The target was a HEPN domain-containing protein from Curtobacterium, possibly represented here by just one of its domains.

Target sequence: MYVESTSHADWKAAGANAVLGGIAASDAICGALLGHHHLGEDHAAARRLLDQACAPDTRPGQHFKRLTDEKTHFQYSSSRVTQEKTRTLVTALERLVSTLHDRI

The site was a largely helical surface, where a stretch rich in alanine and glycine lay beside larger hydrophobic and charged side chains. The starting design was a 90-residue helical minibinder.

Starting sequence: MVEAIEALFDTIYNLAYSMMSNKKDRREFEKEIKEFKKLVKEYRREVREQEREGKASSKAAAAKAKAKPSALIAKALSFFRRILRFLLNN

Predicted complex (target, then binder):
């Protein structure tokens, strides 16, 4: 049963890592701009701190929300994660990394 | 900041590994990732040395040094952007 797990598992793994990377990028942005970052798993609070760090630019917070919303779906879902969904998450991660790069 | 950059490194490495099926591209990225690990170690060492010098000179100088990221981190982030854009284009 190799076919069903290999390709789908790779897409899930990539998406899951994109979410974790986005959280790390947000923590780094907040650390660089505010001197601290949100502790804990309240993603709404983490987004508010990221918005504060990047104000008046709310686009990094929007990318963070996209990533963290998908974390919840990954936790419940034994269902399909499409390659296109994973690419959307990687795009959001790229935007957060670019924000970090531009702001430091 | 160093911990967050290392977490970014780990997640981007795993993500690139999962999305790449081409052995040639995988070997190229593994070589670059190995060099990035060296850059992170150098950054940690420089941070320690700057903190030691800051204690000897002044707290204001130490605060300024902490507020500005090193050029090594900027290079690492530029590398991450290139990897991610490459993955999105393939």
């Amino acid at each position: 049963m190799y076919v069903e797990s290999t390709s789908h598992a790779d897409w899930k793994a990539a998406g899951a890592n994109a979410v974790l990377g986005g959280i790390a990028a947000s923590d780094a942005i907040c650390g660089a701009l505010l001197g601290h970052h949100h502790l804990g798993e309240d993603h709404a609070a983490a987004r508010r701190l990221l918005d504060q760090a990047c104000a008046p630019d709310t686009r990094p917070g929007q990318h963070f929300k996209r990533l963290t919303d998908e974390k919840t779906h990954f936790q419940y879902s034994s269902s399909r994660v499409t390659q296109e969904k994973t690419r959307t998450l990687v795009t959001a991660l790229e935007r957060l990394v670019s924000t970090l790069h531009d702001r430091i | 900041m160093v911990e967050a950059i290392e977490a970014l490194f780990d997640t981007i490495y795993n993500l690139a590994y999962s999305m790449m099926s081409n052995k040639k591209d995988r070997r190229e990225f593994e070589k670059e990732i190995k060099e990035f690990k060296k850059l992170v170690k150098e950054y940690r060492r420089e941070v320690r040395e700057q903190e030691r010098e800051g204690k000897a000179s002044s707290k204001a100088a130490a605060a300024k040094a902490k507020a500005k990221p090193s050029a090594l981190i900027a290079k690492a982030l530029s590398f991450f952007r290139r990897i991610l854009r490459f993955l999105l284009n393939n």

All structures and outcomes described here were computed, and none was measured.

At the start, binder residues M1, A4, L8, T11, L15, S18 and M19, in or just before helix 1, lay along the target between D10 and A32. Binder helix 4 set I73, L77, R81, L84, R85 and L88 against the target segment from R87 to I104. This design was the first parent sequence.

## Variant 1

Changing S to D at position 18 left predicted binding unchanged. Like serine, the aspartate in helix 1 rested against target D10 and A14. It brought a negative charge close to D10, normally an unfavorable pairing, but no net penalty appeared. The change was not kept.

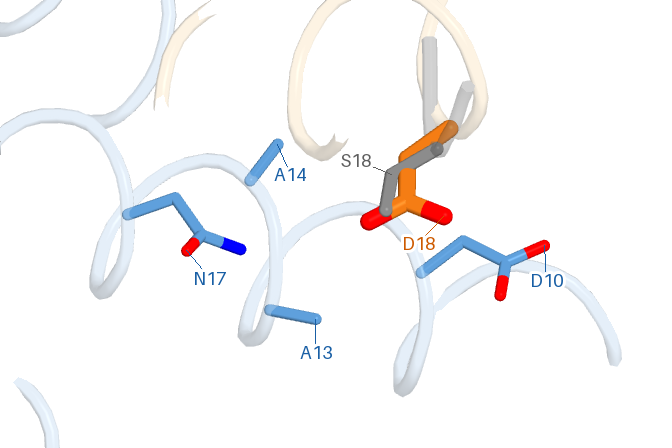
S to D at position 18, with the old side chain in gray, the new one in orange, and target D10, A13, A14 and N17 in blue. Dashes in these pictures mark polar contacts in a single prediction; some don't hold up in repeat predictions, and the text doesn't count them.

## Variant 2

F to L at position 80 made no appreciable difference to predicted binding. Both side chains only grazed target V97 from helix 4, suggesting that the aromatic ring added little to the interface. The parent sequence stayed.

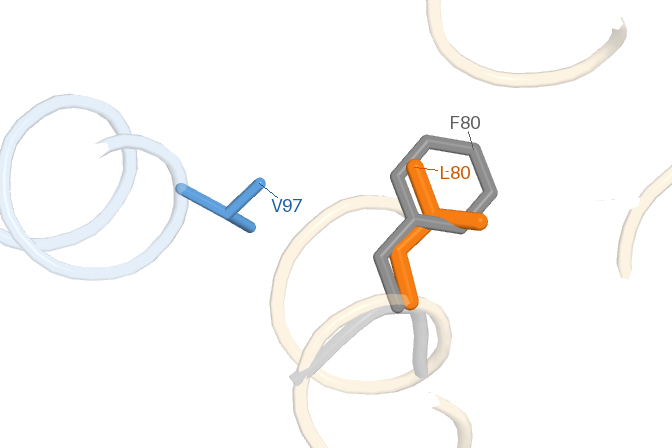
F to L at position 80, beside target V97.

## Variant 3

L to E at position 8 and L to Y at position 88 together greatly reduced predicted binding and were discarded. Binder L8 had covered target G21, A24 and A25. Binder L88 had lain against target R87, V90 and T91, with a backbone hydrogen bond to R87.

The variant could not be placed reliably, so its contacts were unknown. Burying a charge on a nonpolar patch or crowding in a tyrosine could each have been responsible.

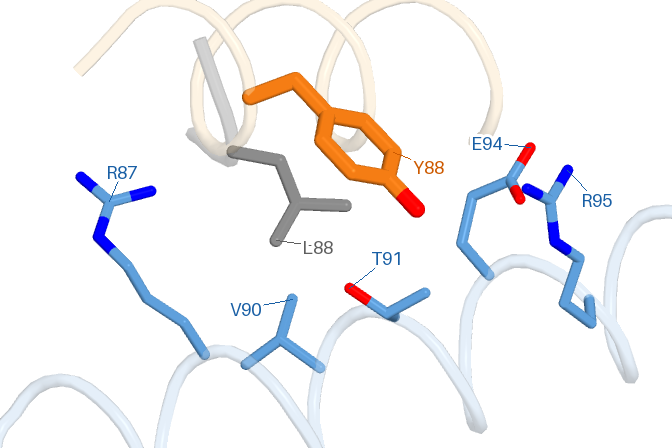
L to Y at position 88, overlaid on the parent's pose near target R87, V90, T91 and E94.

## Variant 4

With L to W at position 15 and F to A at position 80, predicted binding was about the same. The tryptophan in helix 1 kept leucine's contacts with target A14, N17 and V90 but not A18, and the alanine no longer reached target V97. Position 15 apparently had room for a large ring. Neither change was carried forward.

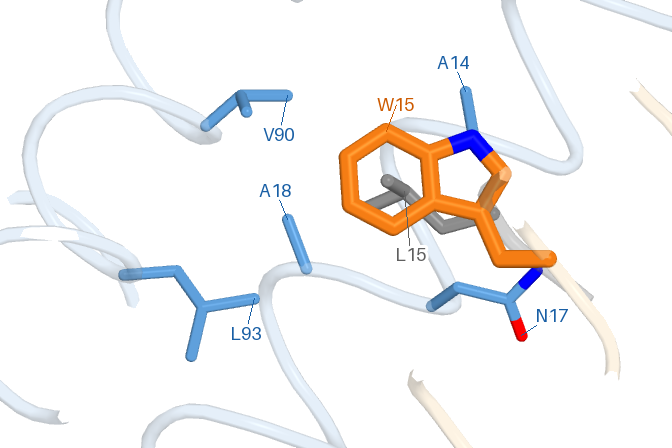
L to W at position 15, among target A14, N17, A18, V90 and L93.

## Variant 5

N to Y at position 14, paired with R to M at position 85, left predicted binding unchanged. Tyrosine brushed target N17 as lightly as asparagine had. Methionine still leaned on target E94 but could not form arginine's salt bridge, which therefore seemed dispensable in this combination. The parent sequence was retained.

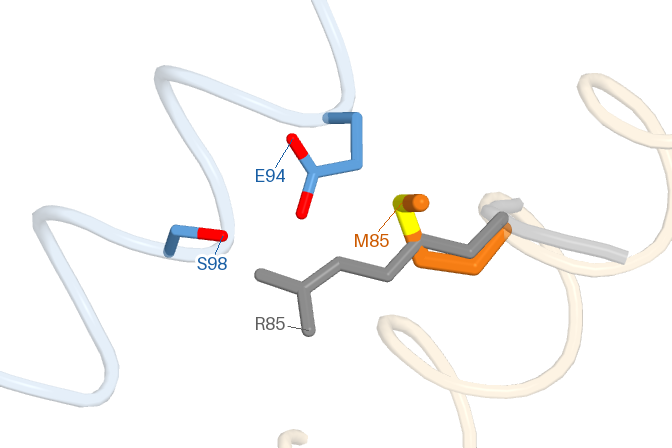
R to M at position 85, near target E94 and S98.

## Variant 6

L to F at position 8 was predicted to impair binding and was dropped. The ring kept contact with target A24 and A25, lost G21, and reached toward V97 and L100. Glycine and alanine let a neighboring helix approach closely, so leucine probably fitted this shallow surface better than a rigid, bulkier ring did.

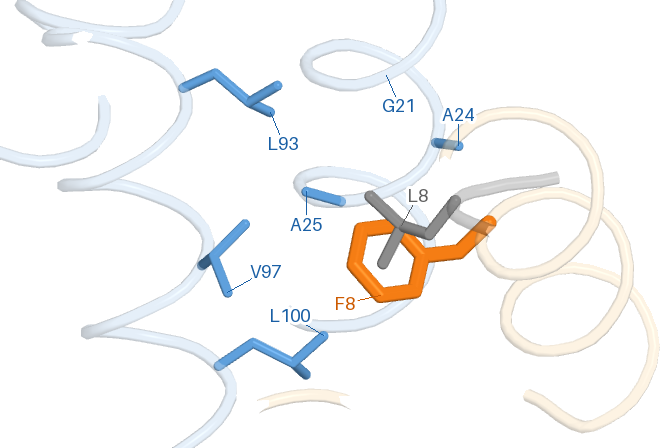
L to F at position 8, with target G21, A24, A25, V97 and L100.

## Variant 7

I to V at position 5 and A to G at position 67 had no clear effect on predicted binding. Shortening binder residue 5 removed a faint contact with target L100, while residue 67 in helix 3 had no lasting contact in either form. Both changes were set aside.

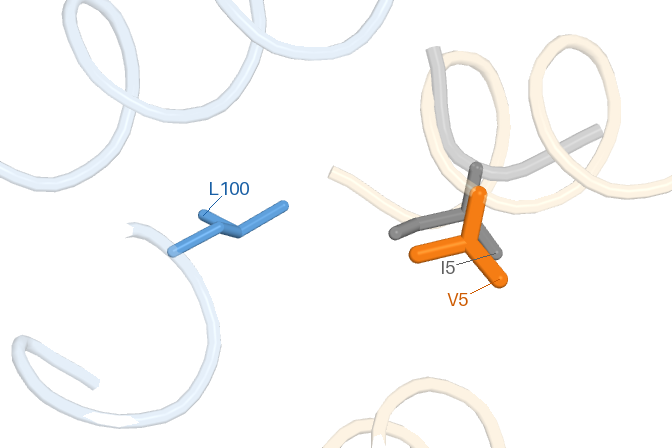
I to V at position 5, near target L100.

## Variant 8

After A to E at position 7 and L to M at position 15, predicted binding was unchanged. Binder residue 7 remained at the fringe of target A24. The flexible methionine preserved contacts with target A14, N17, A18 and V90 and extended to L93, but the wider reach came with no net gain. The parent sequence stood.

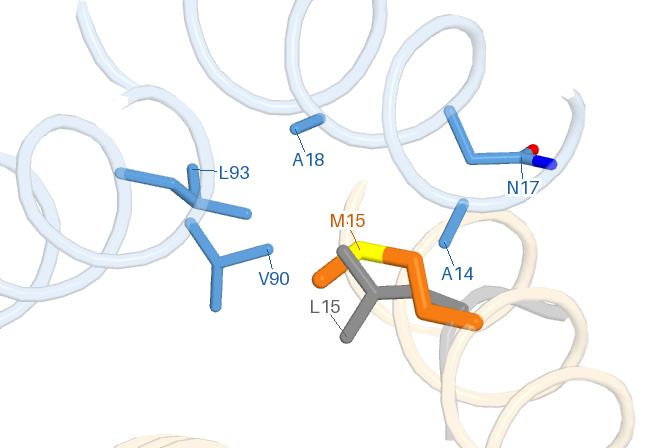
L to M at position 15, among target A14, N17, A18, V90 and L93.

## Variant 9

N to S at position 14 neither improved nor reduced predicted binding, and was not kept. Both polar side chains only skimmed target N17, so there was probably little to lose by shortening this one.

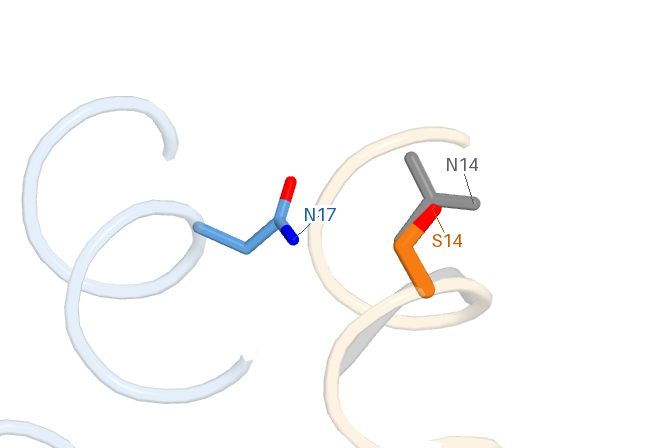
N to S at position 14, beside target N17.

## Variant 10

Changing A to M at position 67 left predicted binding where it was. Even with a longer hydrophobic side chain, this helix 3 position did not engage the target. The parent sequence kept its alanine.

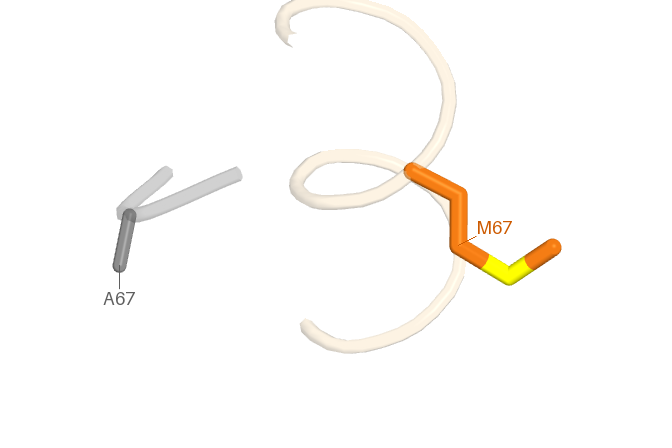
A to M at position 67, with the old binder overlaid on the new pose and no target residue close enough to draw.

## Variant 11

I to A at position 5 combined with L to I at position 77 gave essentially unchanged predicted binding. Alanine gave up a marginal contact with target L100. Isoleucine in helix 4 met target L100, H101 and I104 just as leucine had, consistent with their similar size and nonpolar character. Neither change was adopted.

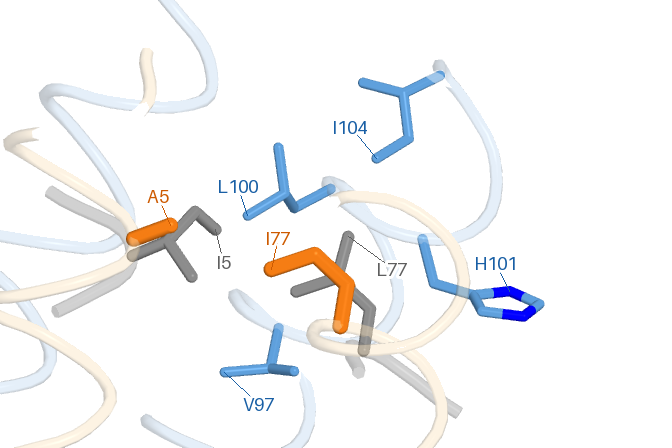
L to I at position 77 and I to A at position 5, with target V97, L100, H101 and I104.

## Variant 12

L to W at position 8 with S to R at position 18 was predicted to impair binding severely, and the pair was rejected. No dependable bound arrangement emerged to show what replaced the contacts of binder L8 with target G21, A24 and A25, or of binder S18 with target D10 and A14. An oversized residue at position 8 would agree with the phenylalanine result, although a contribution from arginine could not be excluded.

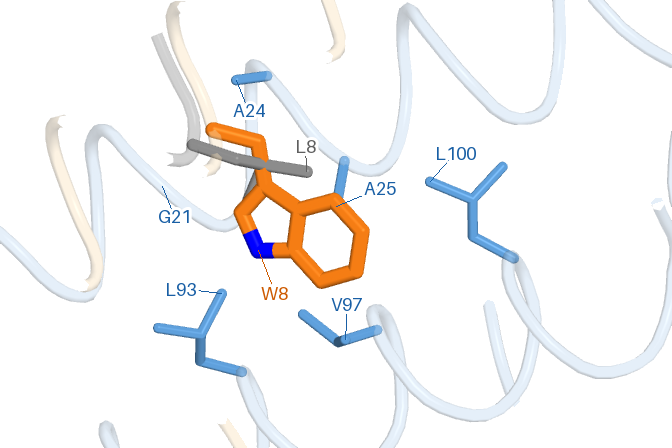
L to W at position 8, overlaid on the parent's pose near target G21, A24, A25, V97 and L100.

## Variant 13

N to R at position 14 and L to I at position 88 left predicted binding much as before. Arginine made fuller contact with target N17. Isoleucine stayed on target V90 and T91 and exchanged packing against R87 for E94. The backbone hydrogen bond to target R87 survived, as such a bond need not depend on the binder's side chain. The parent sequence remained in place.

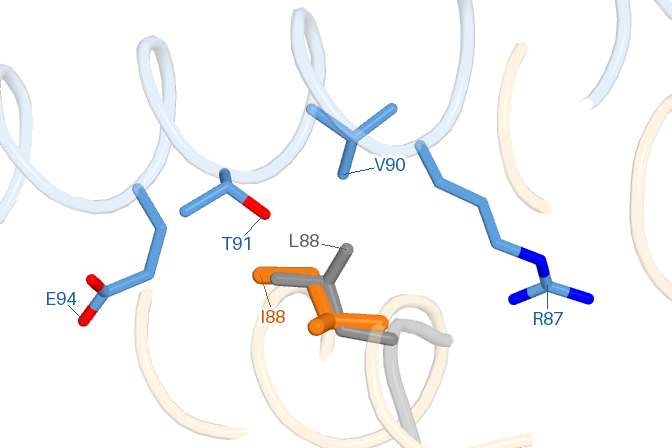
L to I at position 88, with target R87, V90, T91 and E94.

## Variant 14

L to M at position 77 did not shift predicted binding and was not retained. Methionine held on to target L100 and H101 but lost I104, suggesting that this spot accepted several hydrophobic shapes.

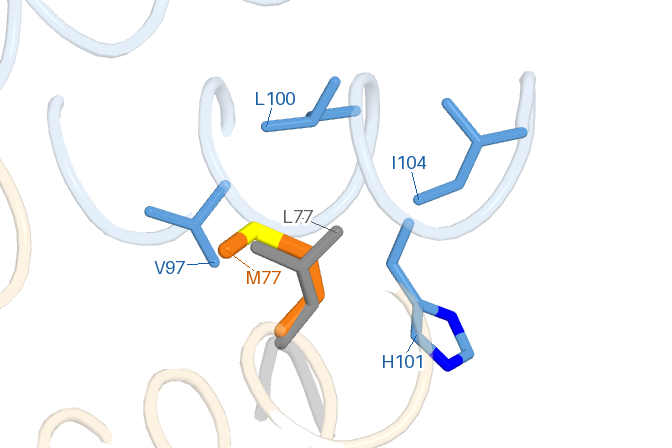
L to M at position 77, near target V97, L100, H101 and I104.

## Variant 15

S to L at position 18 together with L to I at position 77 improved predicted binding. Binder L18 kept serine's contacts with target D10 and A14 and added A13, while binder I77 still met target L100, H101 and I104. Among other shifts, binder M19 reached target V90, and the hydrogen bond to target S98 passed from binder R81 to R85.

Better hydrophobic coverage of the target alanines was a plausible explanation, especially as I77 had appeared without benefit in variant 11. Neither change was tested alone, however. Both were carried into the new parent sequence.

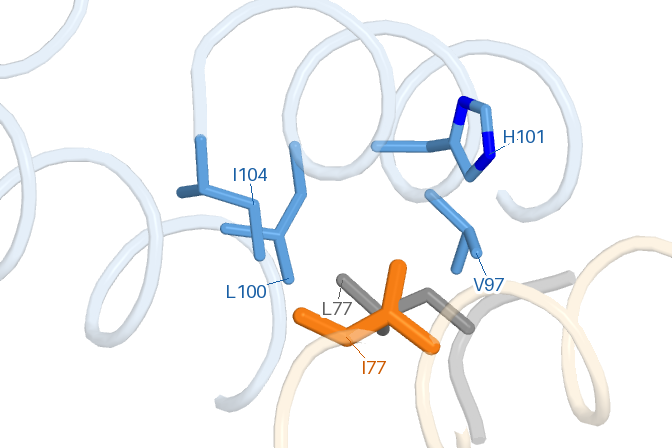
L to I at position 77, beside target V97, L100, H101 and I104.

## Variant 16

With M to I at position 1 and I to V at position 73, predicted binding was reduced. At the binder's N-terminus, methionine had spanned target A28 and A32, whereas isoleucine reached only A28. Binder residue 73 touched target I104 only lightly before and after. The shorter reach at position 1 may have mattered, but the two effects were not separated. Both changes were dropped.

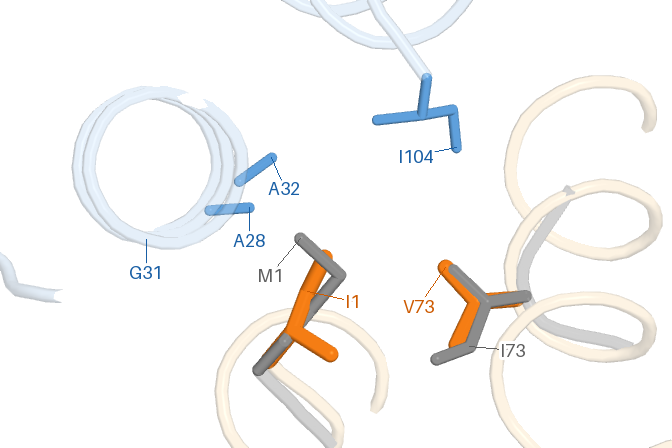
M to I at position 1 and I to V at position 73, with target A28, G31, A32 and I104.

## Variant 17

M to F at position 1 and L to M at position 87 sharply reduced predicted binding and were discarded. Phenylalanine still covered target A28 and A32, and binder residue 87 lost only a glancing contact with target R87. Hydrogen bonds from binder R81 to target H101 and from binder R85 to target S98 also disappeared. The contacts at the changed positions did not explain so large a loss.

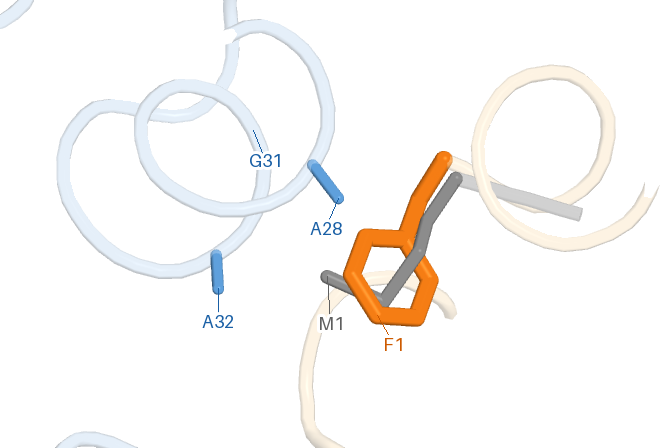
M to F at position 1, near target A28, G31 and A32.

## Variant 18

S to K at position 21 was predicted to improve binding. The serine in helix 1 had made no persistent contact, whereas the long, positively charged lysine formed a salt bridge with target D10. Elsewhere, binder T11 regained target L20 and binder M19 lost target A14. The gain belonged to this single change, most likely through the new charge pair, and K21 entered the parent sequence.

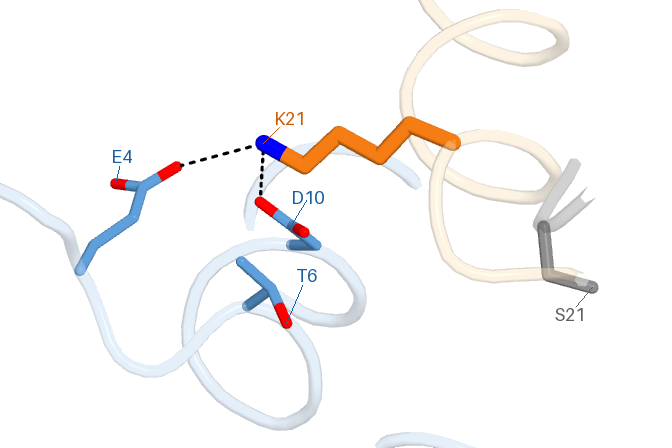
S to K at position 21, with target E4, T6 and D10.

## Variant 19

Combining A to I at position 65 with F to S at position 86 reduced predicted binding. Neither position, in binder helices 3 and 4 respectively, had a stable target contact before or after, so direct contacts offered no explanation. Disturbed packing within the binder was one possibility. The changes were not kept.

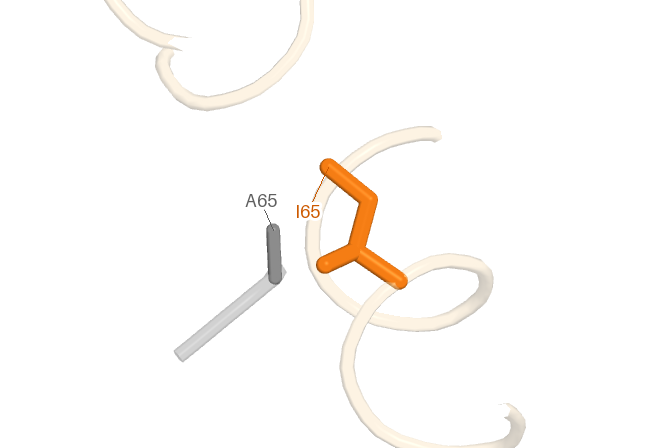
A to I at position 65, with the old binder overlaid on the new pose and no target residue near enough to draw.

## Final design

The best design was variant 18, which carried S to L at position 18, S to K at position 21 and L to I at position 77. Its predicted binding was greatly improved over the start, and its interface was modelled with confidence.

Final sequence: MVEAIEALFDTIYNLAYLMMKNKKDRREFEKEIKEFKKLVKEYRREVREQEREGKASSKAAAAKAKAKPSALIAKAISFFRRILRFLLNN

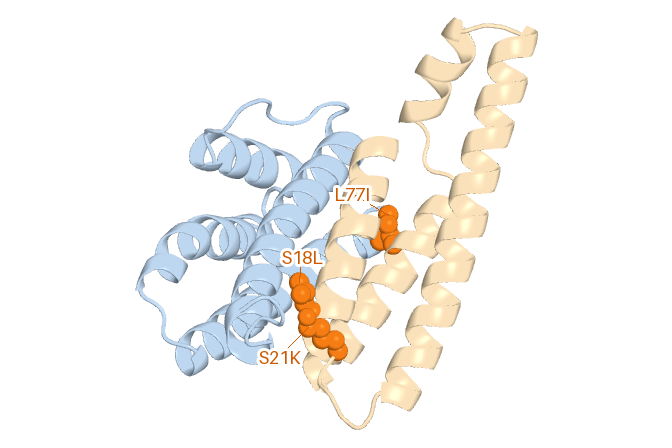
The whole final complex, with the target in pale blue, the binder in pale orange, and side chains that differ from the start as orange spheres.

## What the predictions favored

The predictions favored a mostly hydrophobic face on two binder helices. On helix 1, L8 and T11 fitted the surface around target G21, and position 15 accepted leucine, methionine or tryptophan. The best design also placed L18 over target A13 and A14, M19 against target W11 and V90, and a positive charge, K21, opposite target D10. Methionine remained the supported choice at binder position 1, over target A28 and A32.

On helix 4, medium-sized hydrophobic residues suited position 77, against target L100 and H101, and position 88, against target V90 and T91. Binder L84 covered target L93, E94 and V97, and binder R81 lay along target S98 and H101, though neither was varied. Binder R85 paired with target E94, but that salt bridge appeared optional.

The clearest thing to avoid was an aromatic residue at binder position 8. Glutamate there, replacement of M1, and the changes at binder positions 65 and 86 also accompanied reduced predicted binding, although each was seen only alongside a second change.